Student: The target is 6-phosphogluconolactonase from Sphaerochaeta sp., possibly just one domain of it.

Target sequence: MVLCCFEDTLFVAAELSSEVLVYRLDEEKPRLIQCISTLPRDFHGENTVADIHINKEHRQLYVSNRGHDSIAIFAINRPSSTLHLIAHTKTEKEPRNFTFSPDGSYILVANGSSNSICVHRIAARTGIPRPYSNRLRIEQPVCLTFL

Starting binder: QARRERFSFVADDGDRYDVEVELDGDAVIYIRLDPPPVDASDPAARARLRRNLREVAREIAERYGVDVAALEEIFLDVAEYNLDNGDELTIAVD

Backbone model:
Amino acid sequence: MVLCCFEDTLFVAAELSSEVLVYRLDEEKPRLIQCISTLPRDFHGENTVADIHINKEHRQLYVSNRGHDSIAIFAINRPSSTLHLIAHTKTEKEPRNFTFSPDGSYILVANGSSNSICVHRIAARTGIPRPYSNRLRIEQPVCLTFL
Amino acid sequence: QARRERFSFVADDGDRYDVEVELDGDAVIYIRLDPPPVDASDPAARARLRRNLREVAREIAERYGVDVAALEEIFLDVAEYNLDNGDELTIAVD
Repeated sequence: MVLCCFEDTLFVAAELSSEVLVYRLDEEKPRLIQCISTLPRDFHGENTVADIHINKEHRQLYVSNRGHDSIAIFAINRPSSTLHLIAHTKTEKEPRNFTFSPDGSYILVANGSSNSICVHRIAARTGIPRPYSNRLRIEQPVCLTFL
Repeated sequence: QARRERFSFVADDGDRYDVEVELDGDAVIYIRLDPPPVDASDPAARARLRRNLREVAREIAERYGVDVAALEEIFLDVAEYNLDNGDELTIAVD
């Protein structure tokens, strides 16, 4: 189970059900306000959620799907802090953990099947990642020193 | 800047839980908890998971100053939701 916090809101991955649970923390007890799938409506294969992270600059939640092999991007709505899905971007097979580069311009995705790190560039206007490089060892050494 | 800490927690029954926490100053902003596999159809295994999740939630809360009651409630609620809906999907396919 993976969770992250933003603006008195908790986003929790239900890994086996492929959902994000959204809790408000602005009262004494956590309040569940939303359950939302990380998958496209037409996907019926096996999937687990591997990781979640918030891009604060774009007010977005990023979720890695292990099976669908994608990163789901959710907008975080104001003022409710509920999620709505805006995109899926393809990854290599079996994405696991991911992280943002220090300047927030890239996302680094660790893929379980290939034992590789793939780099995606985050579009500054939309927050949507796009493939940039397939392998860390073929990238600039300067980009690697941040990790 | 966010900093990351990792540890393993061994519950009283010997089950191992791998924990990752990210902190911004003293505030917890991310938790990853990797429990051992659980047979969702086995009530005894589910009961064991619930006991162990309370133990690991107390350890995290003690280390990082998080509200223990809230963390326990969230861990238990999410674990039960995940097992109920994950297992239900598997059965419905076949």

All structures and outcomes here are model predictions, untested by experiment.

The first trial puts isoleucine in place of the binder's Pro35, a loop residue that only grazes the target's Met1. What happens?

Tutor: Computed binding stays about level, so the starting design stands. Isoleucine also just brushes Met1, and the binder's Tyr81 loses contact with the target's Ala14. Position 35 seems too peripheral for added hydrophobicity to help.

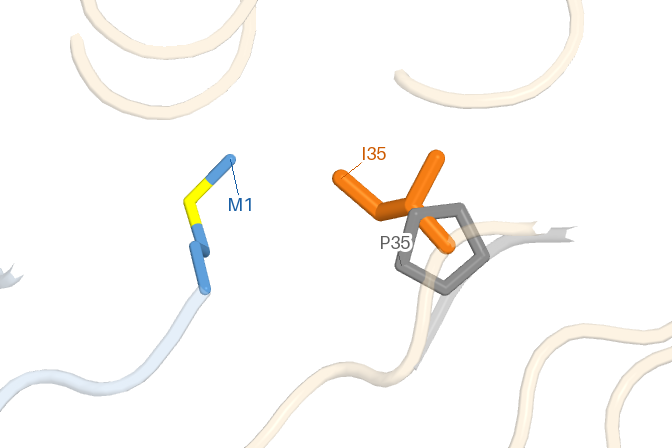
Isoleucine in place of Pro35 near Met1, with the old side chain gray, the new one orange and target residues blue. Throughout, dashed lines are the polar contacts of just the one model drawn; the description keeps to bonds found in a majority of the models.

Student: What about tryptophan in place of Asn82? On the binder's second helix, this asparagine rests against the target's Ala14 and Leu16 and hydrogen-bonds to the backbone of Glu15, Leu16 and Ser17.

Tutor: The calculation disfavors it, and Asn82 stays. No reliable bound structure emerges, but a bulky ring would probably struggle to reproduce those hydrogen bonds with the target's loop.

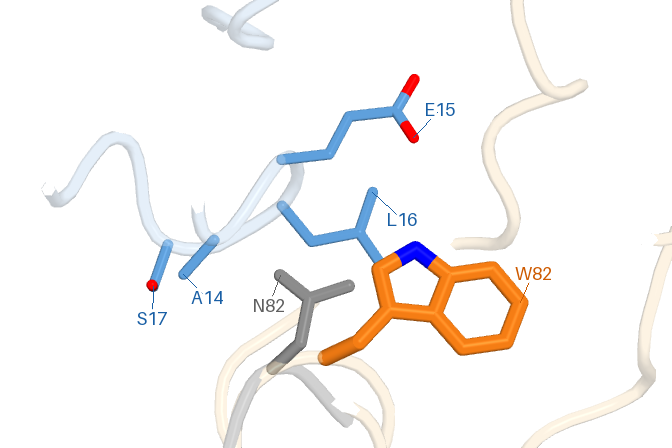
Tryptophan in place of Asn82, with the target's Ala14, Glu15, Leu16 and Ser17.

Student: Next come tryptophan in place of Ile29 and serine in place of Arg32, both on the binder's third strand. Ile29 pairs its backbone with the target's Cys5. Arg32 touches Val2, hydrogen-bonds to the Ala50 backbone and forms a salt bridge with Asp51.

Tutor: Together they are predicted to weaken binding greatly, and neither is kept. The binder's placement becomes uncertain. Serine cannot make the salt bridge, and tryptophan might crowd the paired strands, but their effects cannot be separated.

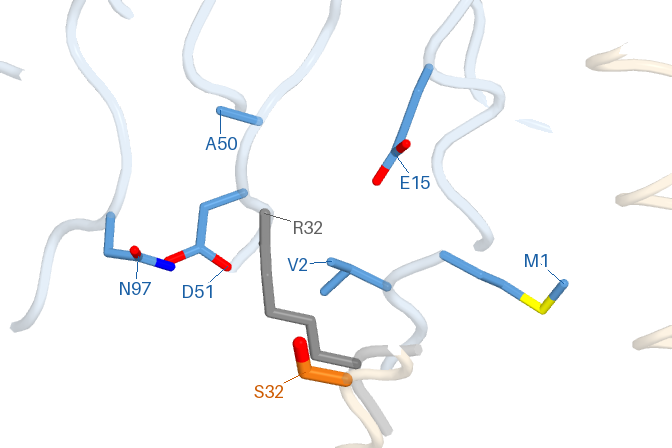
Serine in place of Arg32, with target residues including Val2, Ala50 and Asp51.

Student: And glutamine in place of Ile31? That binder residue meets the target's Leu3 through both backbone hydrogen bonding and side-chain packing.

Tutor: Computed binding goes down sharply, so isoleucine remains. There is no trustworthy structure to inspect. Glutamine could offer the same backbone bonding, so the likely trouble is a polar amide in hydrophobic surroundings.

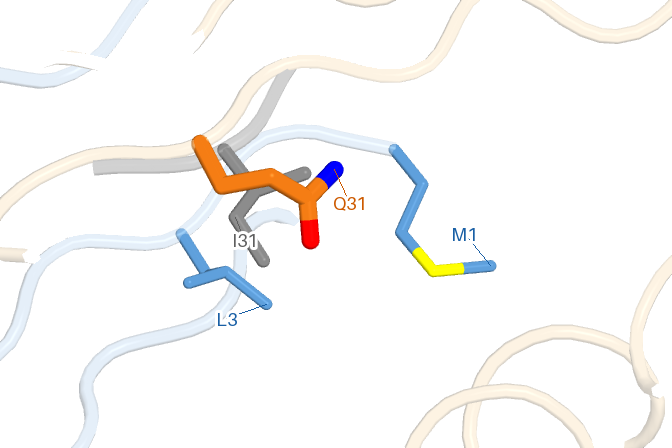
Glutamine in place of Ile31, with the target's Met1 and Leu3.

Student: What does glutamate in place of Asn82 do, where the binder's asparagine bonds to the backbone of the target's Glu15 to Ser17?

Tutor: It is predicted to strengthen binding, and this becomes the best design so far. Glu82 keeps those hydrogen bonds and the packing on Ala14 and Leu16, and now lies against Glu15 too. A carboxylate is a good acceptor for backbone NH groups, which plausibly outweighs having another acidic residue nearby.

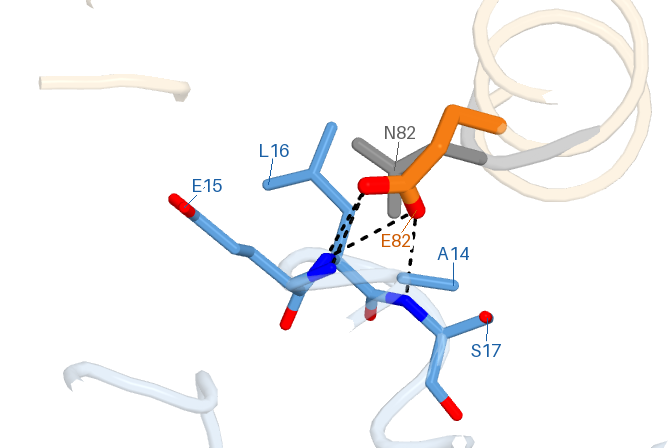
Glutamate in place of Asn82, with the target's Ala14, Glu15, Leu16 and Ser17.

Student: The next trial combines arginine in place of Tyr81 with histidine in place of Asn85, on the same binder helix. Tyr81 contacts the target's Ala14, Glu19, Leu21 and Cys35, with a hydrogen bond to Glu19. Asn85 hardly reaches Ser17.

Tutor: The pair is favored by the calculation, and both join Glu82 in the best design so far. Arg81 gives up Ala14 and Cys35 but stays against Leu21 and forms a salt bridge with Glu19. His85 hydrogen-bonds to the Leu16 backbone and nestles against Leu16 and Ser17. The charge pairing, the fuller coverage of the loop, or both could be responsible.

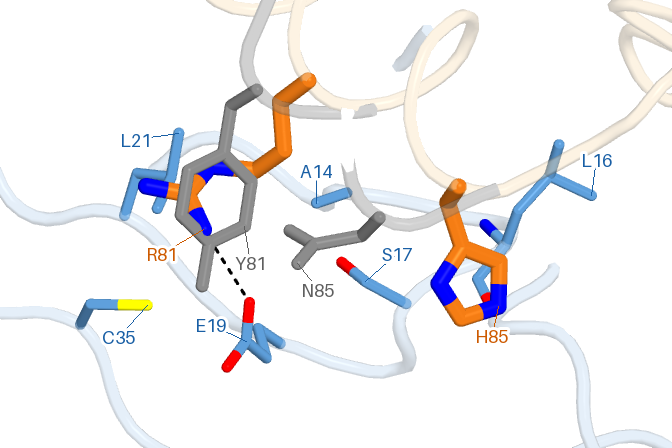
Arginine in place of Tyr81 and histidine in place of Asn85, with target residues including Leu16, Ser17, Glu19 and Leu21.

Student: On the binder's strand, how about glutamate in place of Tyr30 with leucine in place of Ile31? Tyr30 sits against the target's Val2 and His53 and hydrogen-bonds to Asp51, while Ile31 pairs with and leans on Leu3.

Tutor: Computed binding falls a long way, and both mutations are dropped. Leu31 preserves the Leu3 contacts. Glu30 touches Val2 and Cys4, but loses His53 and brings a negative charge close to Asp51. That makes glutamate the likelier cause, though leucine is never tried alone.

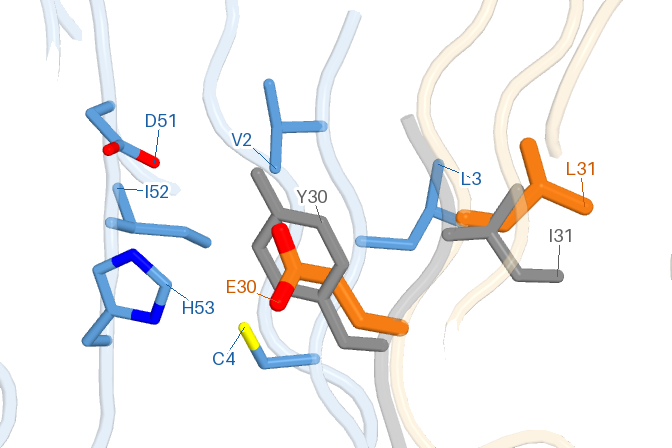
Glutamate in place of Tyr30 and leucine in place of Ile31, with target residues including Val2, Leu3, Asp51 and His53.

Student: What of alanine in place of the binder's Thr90, which has no lasting contact with the target?

Tutor: The calculation is essentially indifferent, and Thr90 stays. Alanine makes no steady contact either, which probably explains the result, although the binder's Tyr30 picks up the target's Cys4.

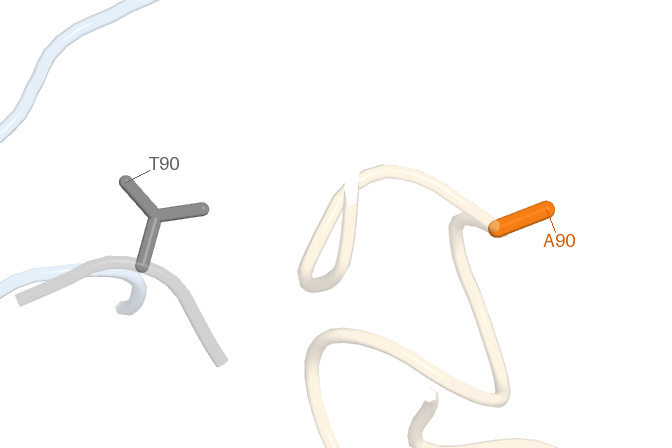
Alanine in place of Thr90, with the old binder overlaid on the new pose and no target residue near enough to draw.

Student: Suppose we put alanine in place of Tyr30, the binder residue touching the target's Val2, His53 and Asp51?

Tutor: That is strongly disfavored by the calculation and is discarded. Ala30 reaches only Cys4. The binder's Ile31 stops packing on Leu3, and its Arg32 trades the hydrogen bond to Ala50 for bonds to the target's His53 and Ile52 backbone. Losing tyrosine is evidently costly even without introducing a charge, perhaps partly because it holds its neighbors in position.

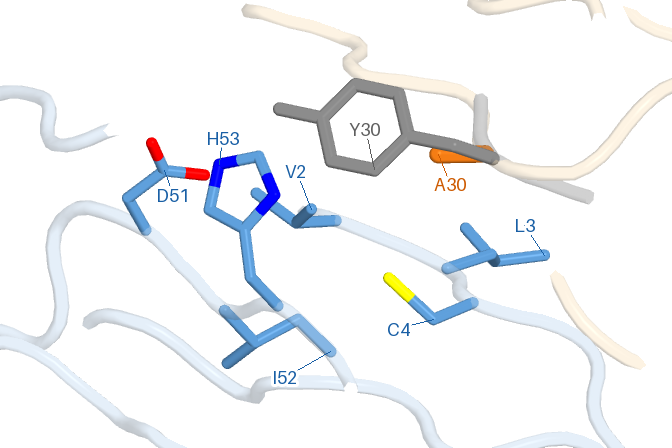
Alanine in place of Tyr30, with target residues including Val2, Cys4, Asp51 and His53.

Student: And valine in place of the binder's Ile29, whose backbone bonds to the target's Cys5?

Tutor: Predicted binding hardly moves, so Ile29 is retained. Valine makes the same backbone pairing. Both residues are beta-branched and suit strands, so the extra carbon of isoleucine seems dispensable.

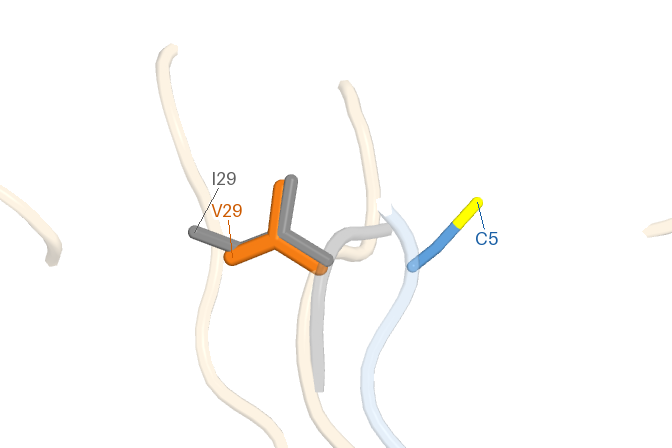
Valine in place of Ile29, with the target's Cys5.

Student: What happens with leucine in place of Arg32, the binder residue that contacts the target's Val2, Ala50 backbone and Asp51?

Tutor: The mutation is predicted to weaken binding, and arginine stays. Leucine still rests on Val2, but the hydrogen bond and salt bridge disappear. Hydrophobic contact alone apparently cannot replace arginine's charged tip.

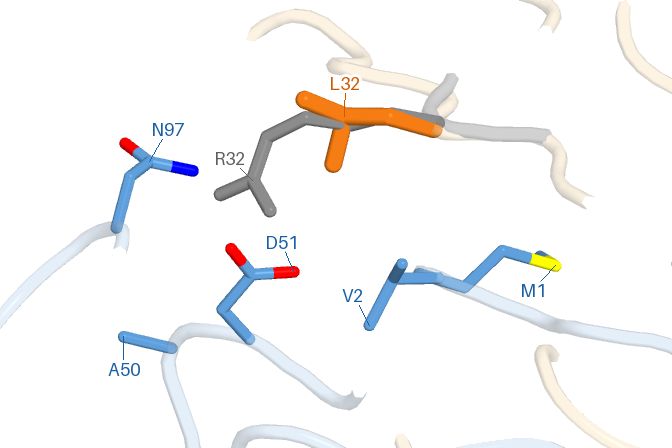
Leucine in place of Arg32, with target residues including Val2, Ala50 and Asp51.

Student: Next is serine in place of Ala70, which sits on the binder's second helix against the target's Pro30.

Tutor: Computed binding is much the same, and the mutation is not adopted. Serine touches Pro30 as alanine does, and its hydroxyl finds no target partner. Either small residue seems to fit.

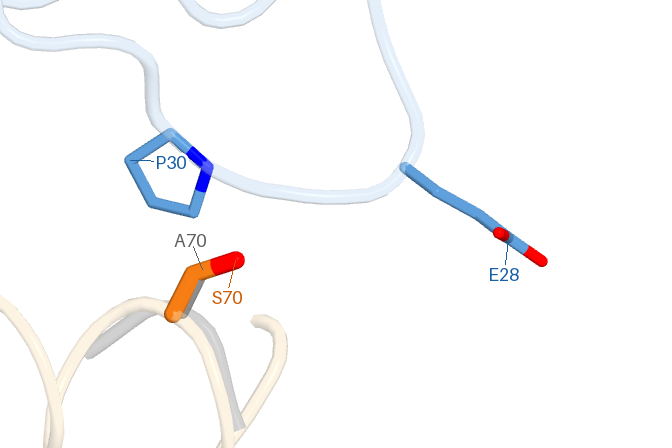
Serine in place of Ala70, with the target's Glu28 and Pro30.

Student: How about arginine in place of the binder's Glu82? The glutamate lies against the target's Ala14, Glu15 and Leu16, hydrogen-bonding to the Glu15 and Leu16 backbone.

Tutor: Computed binding goes down steeply, so Glu82 remains. Arginine gains a salt bridge with Glu15 and still touches Leu16, but loses Ala14 and the backbone hydrogen bonds. Asparagine and glutamate can accept hydrogen bonds with their side chains, whereas arginine and tryptophan are donors. This suggests the loop needs an acceptor more than a charge opposite to Glu15.

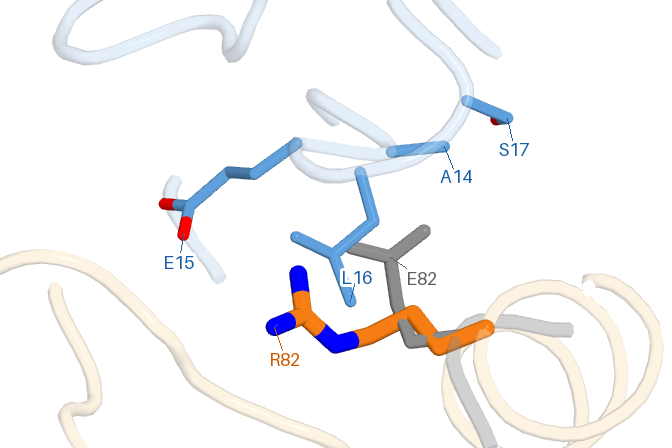
Arginine in place of Glu82, with the target's Ala14, Glu15, Leu16 and Ser17.

Student: What about leucine in place of Tyr30, where the binder's ring meets the target's Val2 and His53 and its hydroxyl bonds to Asp51?

Tutor: A large loss of binding is predicted, and tyrosine is kept. Leucine holds on to Val2 alone. Glutamate, alanine and leucine all forfeit the His53 contact and the Asp51 hydrogen bond, so the ring and hydroxyl probably matter, though their shares are unknown.

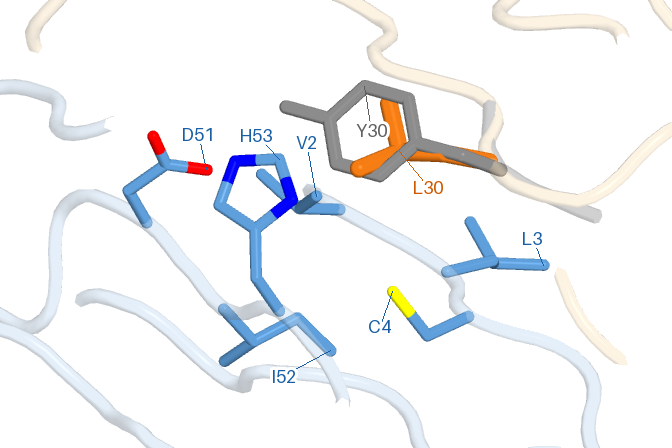
Leucine in place of Tyr30, with target residues including Val2, Asp51 and His53.

Student: And glutamine in place of Glu73? This residue on the binder's second helix only skims the target's Lys29 and Pro30.

Tutor: Computed binding goes up, and Gln73 enters the best design so far. It settles against Pro30 and hydrogen-bonds to its backbone, while the binder's Ile74 gains contact with the target's Val12. Proline has no backbone NH, so the partner is its carbonyl. Glutamine can donate to that oxygen and charged glutamate cannot, which likely explains the gain.

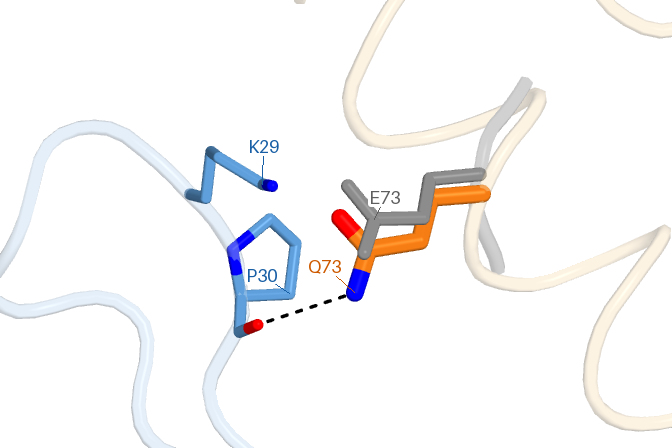
Glutamine in place of Glu73, with the target's Lys29 and Pro30.

Student: What does glutamine in place of Pro35 do, in the binder loop that brushes the target's Met1?

Tutor: The calculation shows no clear preference, so proline stays. Glutamine is just as loosely in touch with Met1, although the binder's Val78 gains contact with the target's Ala14. As with isoleucine, the side chain seems to have little to engage.

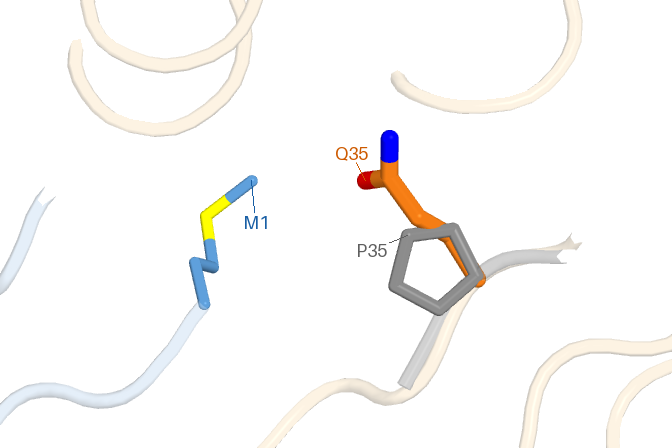
Glutamine in place of Pro35, with the target's Met1.

Student: Which design is best overall?

Tutor: The one carrying Gln73, Arg81, Glu82 and His85. It is predicted to bind far more strongly than the start, with a confidently modelled interface.

Final binder: QARRERFSFVADDGDRYDVEVELDGDAVIYIRLDPPPVDASDPAARARLRRNLREVAREIAERYGVDVAALEQIFLDVAERELDHGDELTIAVD

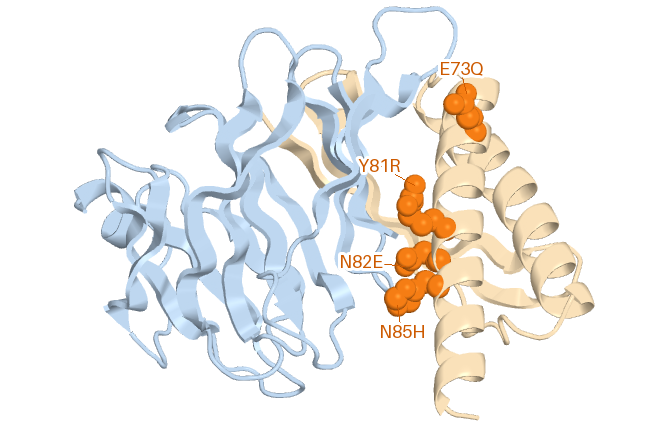
The final complex, with the target pale blue, the binder pale orange and side chains that differ from the start as orange spheres.

Student: So what does this target want from a binder?

Tutor: The predictions favor a strand whose backbone pairs with the target's Met1, Leu3 and Cys5. Along it, the binder needs tyrosine at 30 for Val2, His53 and Asp51, a hydrophobic residue at 31 against Leu3, and arginine at 32 for Ala50 and Asp51. Isoleucine or valine serves at 29.

On the helix, they favor a donor such as glutamine at 73 for the target's Pro30 carbonyl, and an acceptor at 82, preferably glutamate, for the backbone of its Glu15 to Ser17 loop. Arg81 and His85 are favored as a pair, facing the target's Glu19 and Leu16. Between these polar sites, the binder's Ile74, Phe75 and Val78 cover a hydrophobic patch including the target's Met1, Leu10 and Val12, though none is mutated here. Binder positions 35, 70 and 90 are indifferent to the replacements tried.

The predictions argue against shrinking Tyr30 or making it acidic, putting glutamine at 31, removing the charged tip of Arg32, and placing tryptophan or arginine at 82, even when arginine offers a new salt bridge.